# Side-chain requirements for a nanobody against an ArsR/SmtB transcription factor

The site on this *Methanosarcina* ArsR/SmtB family transcription factor posed a problem of mixed chemistry. A binder had to cover the aromatic rings of Phe37, on a helix, and Trp67, on a strand, while accommodating the charged and polar groups of nearby Glu34, Lys38, Asn40 and Gln43. All structures and outcomes were computed rather than measured.

Target sequence: MTSKKASEIFSALGHPIRLKIAYFLSQRDHCVCELIFKLNERQNLVSHHLAILKNCGIIEAYNSSKWRFYRLNSEFAGILKTISQVQNKKLE

Starting nanobody: EVQLQASGGGLVQAGGSLRLSCAASGSIPSNTIMAWYRQSPGKERELVAKSFGLLRTLADSVKGRFTISNDAAKNTVDLQMNSLKPEDTAVYYCNAQIFYMRGGSLLSNNVWGQGTQVTVSS

Co-folded model of the target and the binder:
């Protein structure tokens, strides 16, 4: 992975909403309606952030039973686990 | 065409309880966020509670006091309000945000019920 690509990935994860999305998807796949509900944000804002994460390869979209679903690309599962551990300590 | 009717408002003393009910005119589609909002005069409408499937969220100001529940048999979404305070005084509105797919895009319609007044006296 080049330093340019790594920088783009960190920039994409460097937003509170996008980090929350990645968290939810690290636990399981979500349909877009679940993400809108859990994030408590407007639909168009959630779609915007999903597009950013998808375009840099952090998440993937797929359709199931007429609905749009998202999943975390498996290569990012480890980094999200590490970030979660740091967040719990930083809340102090 | 789904229509919503909110009911159950009234005057109650602080510490009291009320149960609001939001009745839908037809079956609520499964991909629907049901919500209760409230609005005091001169203030913006604010979220009180919402549900999606089994998921529930309550505003911090009402956690531990309010509960949202769905009754599929009655086609209602209810807001149980306990330990009411004067600051809970507002017009309460129910809302359905109904999602659908169109040409691969996710869209939604918002349906609002008429408000029901809740007044909590000290």
């Amino acid at each position: 992975m080049t330093s340019k690509k790594a920088s783009e990935i960190f920039s994409a994860l460097g937003h509170p909403i996008r980090l929350k999305i990645a968290y939810f998807l690290s636990q399981r796949d979500h349909c877009v309606c679940e993400l809108i509900f859990k994030l408590n944000e407007r639909q168009n804002l959630v779609s915007h952030h999903l597009a950013i994460l998808k375009n840099c390869g952090i998440i993937e979209a797929y359709n199931s039973s007429k609905w749009r679903f998202y999943r975390l690309n498996s290569e990012f599962a480890g980094i999200l686990k590490t970030i979660s551990q740091v967040q719990n300590k930083k809340l102090e | 065409e789904v229509q919503l009717q909110a009911s159950g408002g009234g005057l109650v003393q602080a510490g009291g309880s009320l149960r609001l009910s939001c009745a839908a005119s037809g079956s609520i589609p499964s991909n629907t966020i049901m919500a209760w909002y409230r609005q005091s005069p001169g203030k913006e409408r604010e979220l009180v509670a919402k549900s999606f499937g089994l998921l529930r969220t309550l505003a911090d100001s009402v956690k531990g006091r309010f509960t949202i529940s769905n009754d599929a048999a009655k086609n209602t979404v209810d807001l149980q309000m306990n330990s009411l305070k004067p600051e809970d005084t507002a017009v309460y509105y129910c809302n359905a945000q109904i999602f659908y797919m169109r040409g691969g895009s996710l869209l939604s319609n918002n349906v609002w019920g008429q408000g029901t007044q809740v007044t909590v006296s000290s």

Residues are numbered sequentially along each chain, without an antibody numbering scheme. Initially, the binder's Ile33 (CDR1) and Lys50, Phe52 and Leu55 (CDR2) surrounded target Phe37, while its Asn31 (CDR1) and Phe99, Met101 and Leu106 (CDR3) met target Trp67. Every substitution was made in the binder, and each mutant was compared with the incumbent, the best design up to that point.

## 1. Phe52→Ser/Gly104→Val

As a result of Phe52→Ser/Gly104→Val, predicted affinity fell. Phe52 had covered target Cys33, Glu34 and Phe37, whereas the small, polar serine reached only Phe37. In CDR3, valine lost the backbone hydrogen bond that Gly104 had made to target Arg68. Either loss could have contributed, and a new contact between binder Asn31 and target Cys33 did not compensate.

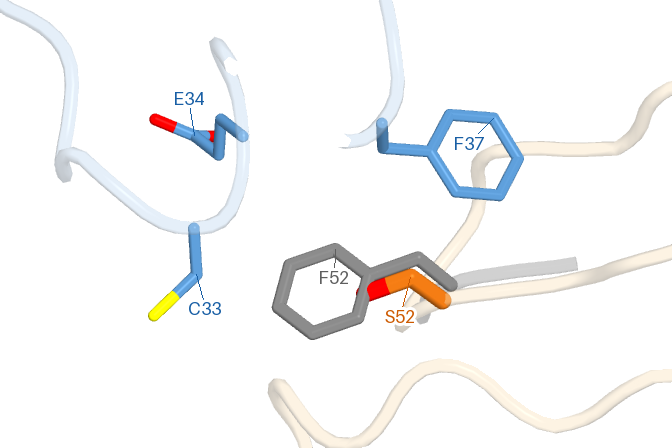
Phe52→Ser beside target Cys33, Glu34 and Phe37, with the old side chain gray, the new one orange and target residues blue. Only one of the repeated predictions is pictured each time, with dashes for its possible hydrogen bonds; only those that persist from model to model count as bonds in the text.

## 2. Ser51→Asn

Ser51→Asn left the nanobody an about equally good binder in the prediction. Both polar side chains only grazed target Phe37, suggesting that this CDR2 position contributed little.

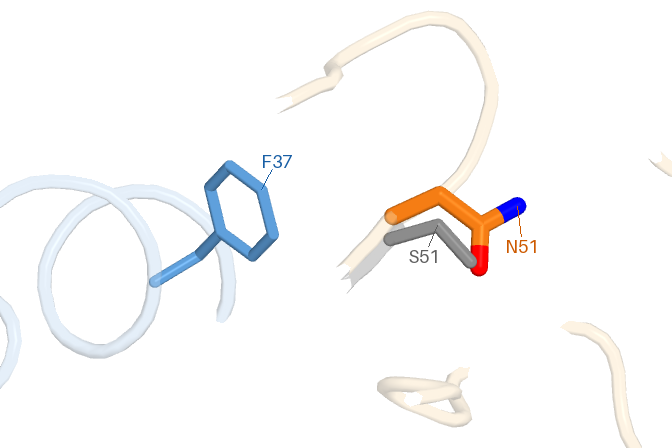
Ser51→Asn near target Phe37.

## 3. Phe52→Pro/Leu107→Met

Phe52→Pro/Leu107→Met sharply lowered predicted affinity. The mutant could not be placed reliably on the target, so its contacts were unknown. Proline removed the ring covering the target helix and may have distorted CDR2. Leu107, in CDR3, had only brushed target Gln43, but its share of the effect was not isolated.

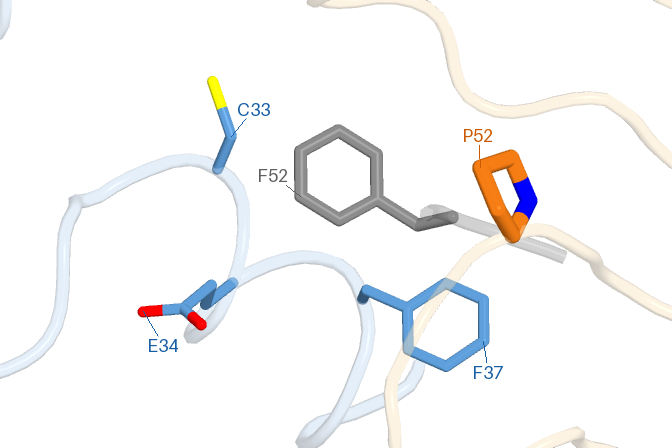
Phe52→Pro laid onto the incumbent's pose, with target Cys33, Glu34 and Phe37.

## 4. Leu55→Phe/Ser108→Gly

With Leu55→Phe/Ser108→Gly, modelled affinity declined, and the binding geometry became uncertain. Leu55 had rested against target Phe37 and Lys38, where a rigid ring may have fitted less well. Glycine also removed the hydroxyl of Ser108, a CDR3 residue that had hydrogen-bonded to target Gln43.

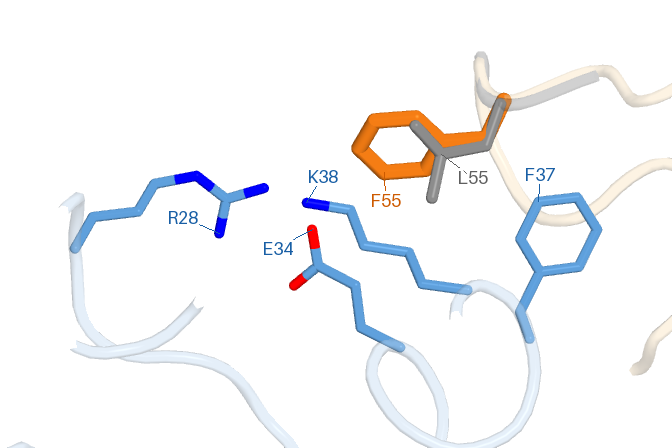
Leu55→Phe with target Arg28, Glu34, Phe37 and Lys38.

## 5. Phe52→Arg

Phe52→Arg left a weaker predicted binder, with no dependable pose. Although arginine could in principle pair with target Glu34, this single substitution suggested that nonpolar cover for target Cys33 and Phe37 mattered more.

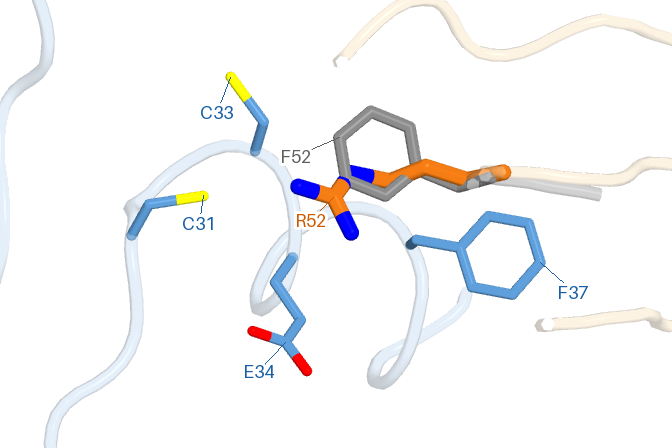
Phe52→Arg with target Cys31, Cys33, Glu34 and Phe37.

## 6. Leu55→Val

Leu55→Val reduced computed affinity and left the binder's placement unresolved. Valine is nonpolar like leucine, but shorter and branched closer to the backbone, so it may have failed to reach target Phe37 and Lys38.

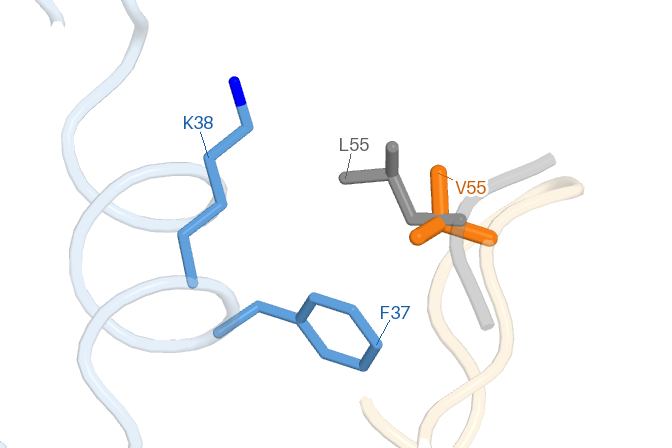
Leu55→Val beside target Phe37 and Lys38.

## 7. Ser51→Phe

After Ser51→Phe, predicted affinity was neither gained nor lost to any clear degree. Even this large ring made only marginal contact with target Phe37, reinforcing the inference that position 51 lay outside the main packing surface.

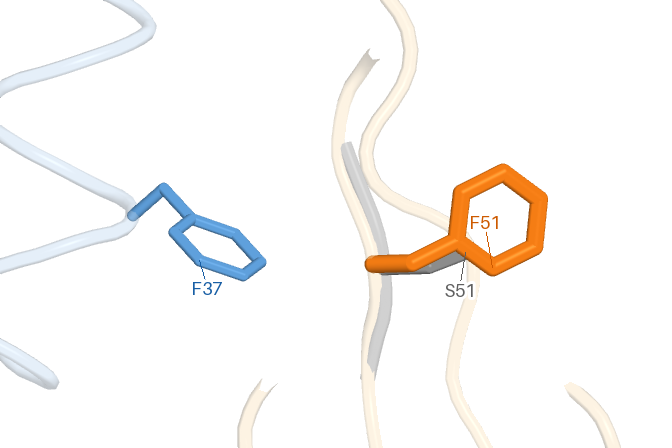
Ser51→Phe near target Phe37.

## 8. Asn31→Lys

Asn31→Lys made the nanobody a stronger predicted binder, and this mutant became the incumbent. Asparagine had packed only against target Trp67, while lysine kept that contact and added target Cys31 and Cys33. No salt bridge appeared, so the benefit probably came from lysine's longer hydrocarbon stem bridging the tryptophan and the cysteines.

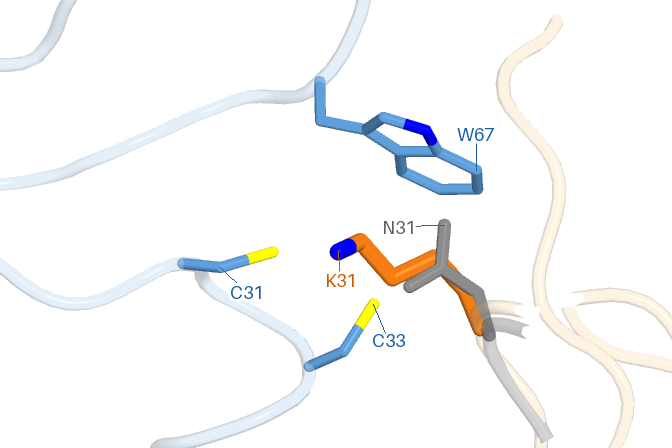
Asn31→Lys with target Cys31, Cys33 and Trp67.

## 9. Lys50→Ala/Leu55→Phe

Lys50→Ala/Leu55→Phe greatly lowered modelled affinity. Lys50 had packed against target Phe37 and hydrogen-bonded to both its backbone and target Asn40. Alanine lost both bonds and nearly all the packing. Phe55 kept Phe37 but lost Lys38, and binder Thr57 gained contact with Phe37. The missing hydrogen bonds were a plausible cause, although the two substitutions could not be separated.

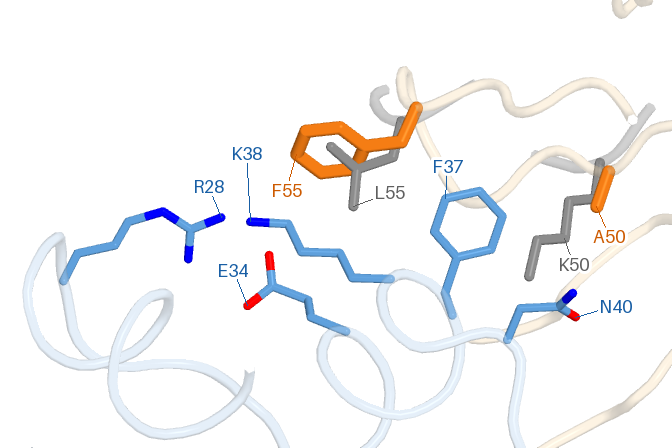
Lys50→Ala/Leu55→Phe with target Arg28, Glu34, Phe37, Lys38 and Asn40.

## 10. Lys50→Leu/Ser108→His

As a result of Lys50→Leu/Ser108→His, much predicted affinity was lost, and no reliable arrangement emerged. Leucine offered hydrocarbon for target Phe37 but lacked lysine's hydrogen-bonding amine. Histidine put a bulky ring in place of the hydroxyl that had met target Gln43, so polar contacts may have suffered in both loops.

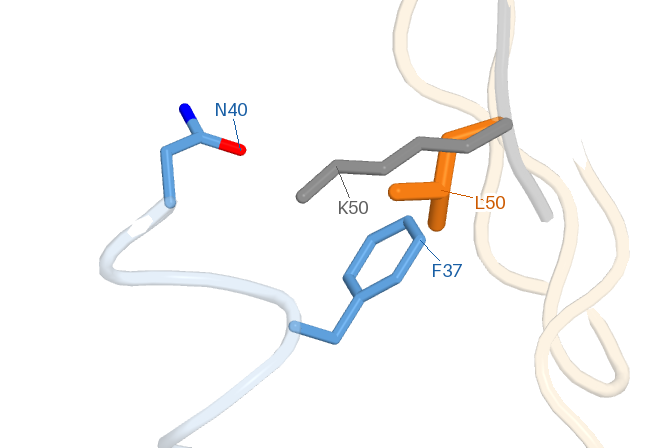
Lys50→Leu laid onto the incumbent's pose, with target Phe37 and Asn40.

## 11. Phe52→Ile/Leu55→Trp

Phe52→Ile/Leu55→Trp left a far weaker predicted binder. Ile52 retained target Cys33 and Phe37 but lost Glu34, while Trp55 spread from target Phe37 and Lys38 onto Arg28 and Glu34. The contacts alone did not explain so large a drop. Isoleucine's branched shape or tryptophan's bulk among charged residues may have fitted poorly.

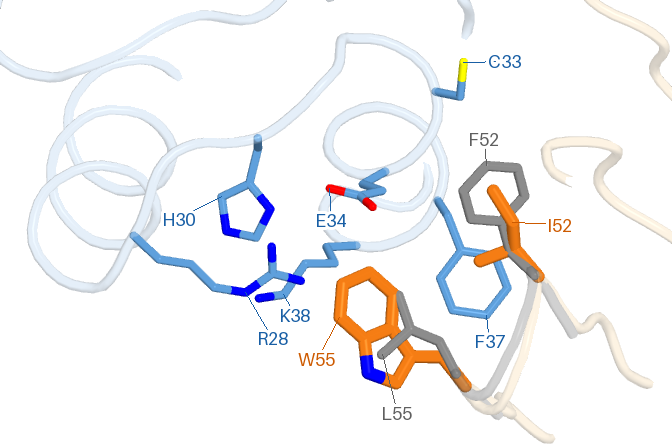
Phe52→Ile/Leu55→Trp with target Arg28, His30, Cys33, Glu34, Phe37 and Lys38.

## 12. Leu55→Phe/Phe99→Trp

Leu55→Phe/Phe99→Trp cut computed affinity steeply and gave no trustworthy pose. Phe99 had nestled against target Cys33, Ile36 and Trp67, where a larger ring may have been crowded. Phe55, however, had also featured in two earlier mutants predicted to bind less well, so tryptophan could not be held solely responsible.

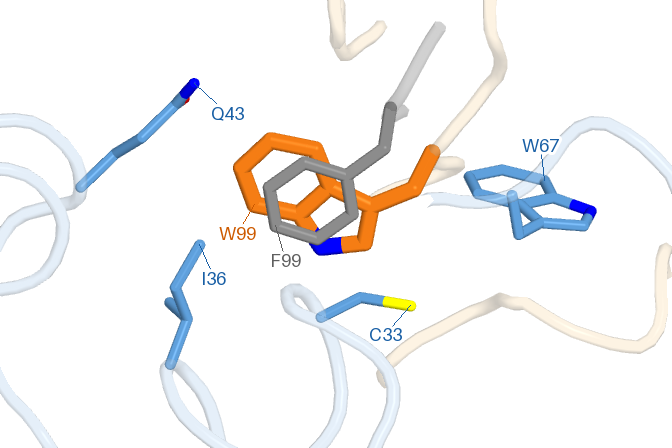
Phe99→Trp with target Cys33, Ile36, Gln43 and Trp67.

## 13. Phe52→Met/Thr57→Ser

With Phe52→Met/Thr57→Ser, expected affinity held roughly level, and the incumbent was retained. Methionine preserved phenylalanine's contacts with target Cys33, Glu34 and Phe37. In the same loop, Ser57 packed against Phe37, which threonine had only skimmed. At least alongside Ser57, a flexible nonpolar chain of similar reach appeared able to replace the ring.

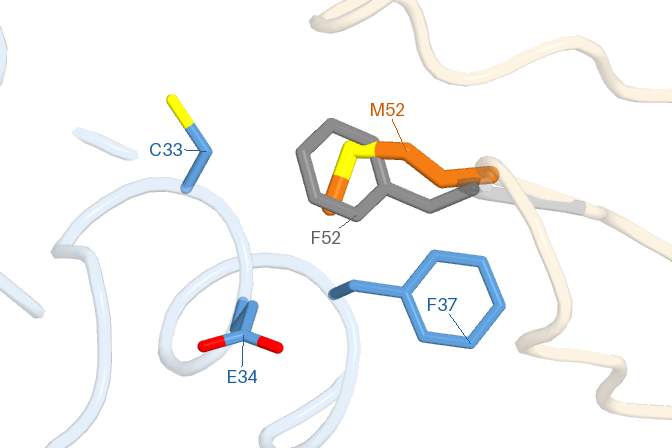
Phe52→Met beside target Cys33, Glu34 and Phe37.

## 14. Ser30→Asp/Leu107→Gly

Ser30→Asp/Leu107→Gly produced a stronger predicted binder, which became the incumbent. The contacts did not account for this: position 30, in CDR1, had no persistent target contact before or after, and position 107 remained at the fringe of target Gln43. Glycine may have eased the CDR3 backbone between Leu106 and Ser108, or aspartate may have acted through its charge, but neither was tested alone.

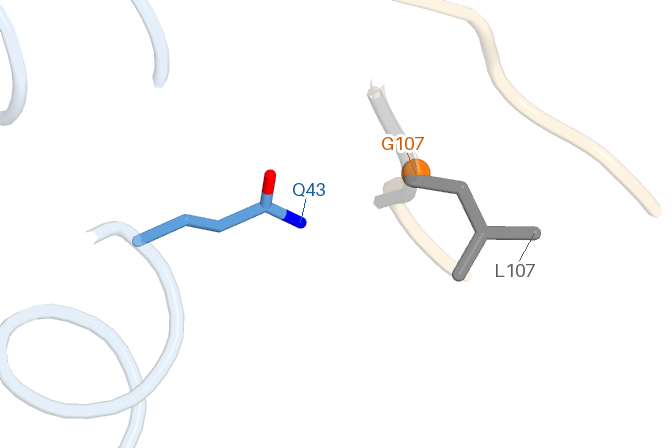
Leu107→Gly near target Gln43.

## 15. Arg56→Thr

Arg56→Thr kept predicted affinity essentially unchanged. Both residues made only glancing contact with target Phe37, so neither length nor positive charge seemed necessary at this CDR2 position.

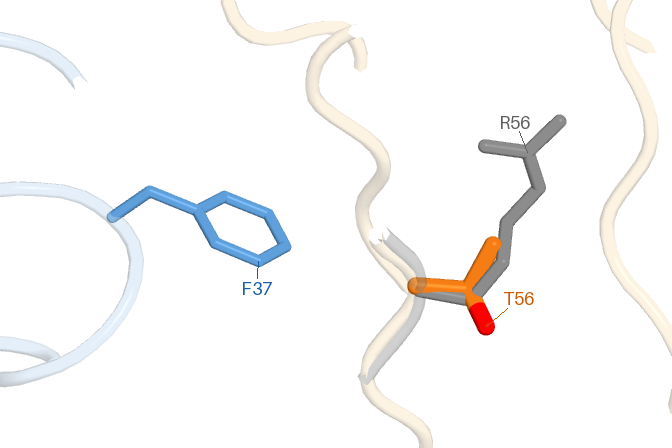
Arg56→Thr near target Phe37.

## 16. Lys50→Tyr/Phe52→Trp

Following Lys50→Tyr/Phe52→Trp, modelled affinity fell greatly, and the binder shifted on the target. Tyr50 gave up lysine's hydrogen bonds to the target's Phe37 backbone and Asn40, bonding instead to Arg28 and Glu34 and packing against Glu34, Phe37 and Lys38. Trp52 kept target Cys33 and reached Cys31, but left Glu34 and Phe37.

The binder's framework residues Ala35, Tyr37 and Leu47 now met target Phe37. Meanwhile, binder Lys31 lost target Cys33, and binder Leu55 lost target Glu34 and Phe37. The larger rings apparently displaced a better-fitting arrangement.

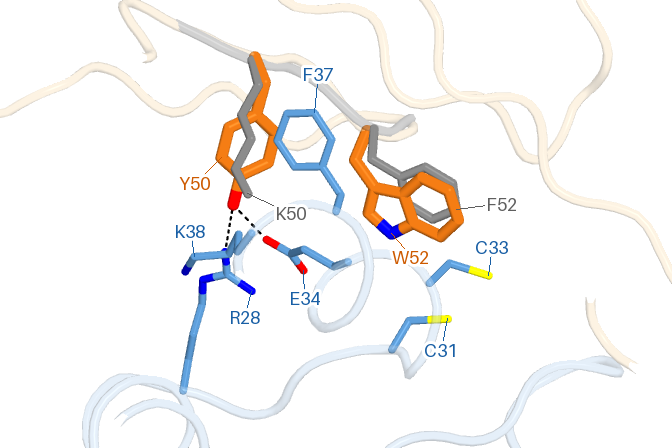
Lys50→Tyr/Phe52→Trp with the incumbent laid onto the new pose, showing target Arg28, Cys31, Cys33, Glu34, Phe37 and Lys38.

## 17. Met34→Leu/Arg56→Thr

Met34→Leu/Arg56→Thr left a binder of comparable predicted strength. The conservative exchange in CDR1 involved no lasting target contact, and position 56 again remained peripheral to target Phe37.

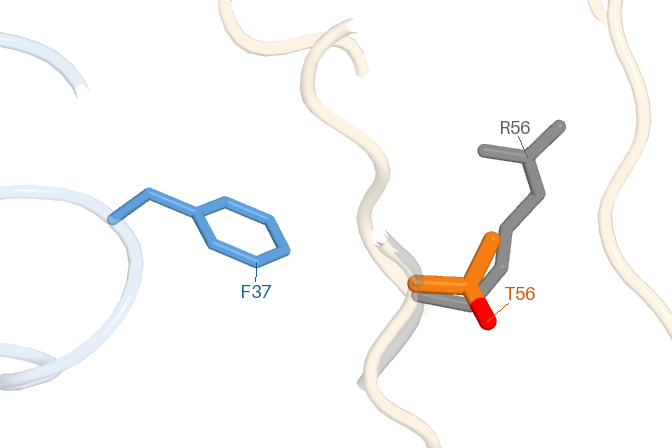
Arg56→Thr in the double mutant, beside target Phe37.

## 18. Leu54→Glu/Arg56→Thr

Leu54→Glu/Arg56→Thr had little effect on computed affinity. Neither residue at position 54 engaged the target consistently, and Thr56 stayed at the edge of target Phe37. Making CDR2 more negative was tolerated, probably because both positions lay outside the close-packed interface.

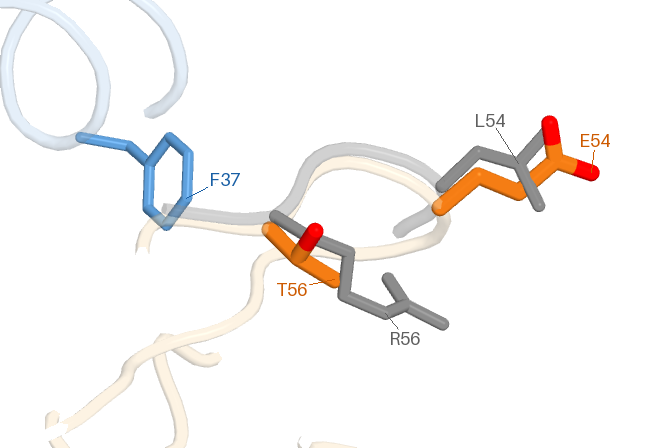
Leu54→Glu/Arg56→Thr with target Phe37.

## The final design and what the site favored

The best design was mutant 14, carrying Ser30→Asp/Asn31→Lys/Leu107→Gly. It was predicted to bind far better than the starting nanobody, although confidence in its modelled interface was only moderate.

Final nanobody: EVQLQASGGGLVQAGGSLRLSCAASGSIPDKTIMAWYRQSPGKERELVAKSFGLLRTLADSVKGRFTISNDAAKNTVDLQMNSLKPEDTAVYYCNAQIFYMRGGSLGSNNVWGQGTQVTVSS

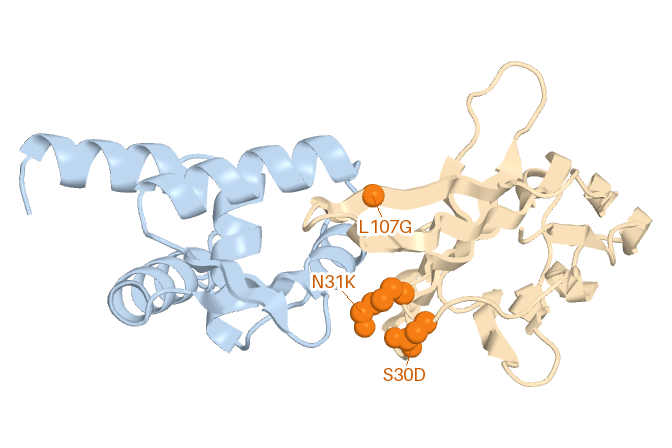
The final complex, with the target pale blue, the binder pale orange and side chains differing from the start as orange spheres.

Around target Phe37, the predictions favored keeping the binder's Lys50 for its combination of packing and hydrogen bonding, a nonpolar residue with the reach of phenylalanine or methionine at 52, and leucine at 55. Around target Trp67, they favored a long lysine at binder position 31 that also reached the target's Cys31 and Cys33, together with the original Phe99. The design also retained its Gly104 backbone bond to target Arg68 and its Leu106 backbone and Ser108 bonds to target Gln43. Binder Ile33, Met101 and Leu106 supplied packing but were never varied.

Asp30 and Gly107 were favored as a pair, while binder positions 34, 51, 54 and 56 tolerated the substitutions tried. The clearest substitutions to avoid were arginine at 52 and valine at 55, each of which lowered predicted affinity alone. On evidence from double mutants only, the predictions also disfavored replacing Lys50, Gly104 or Ser108, placing serine, proline or isoleucine at 52, and introducing larger rings at 52, 55 or 99.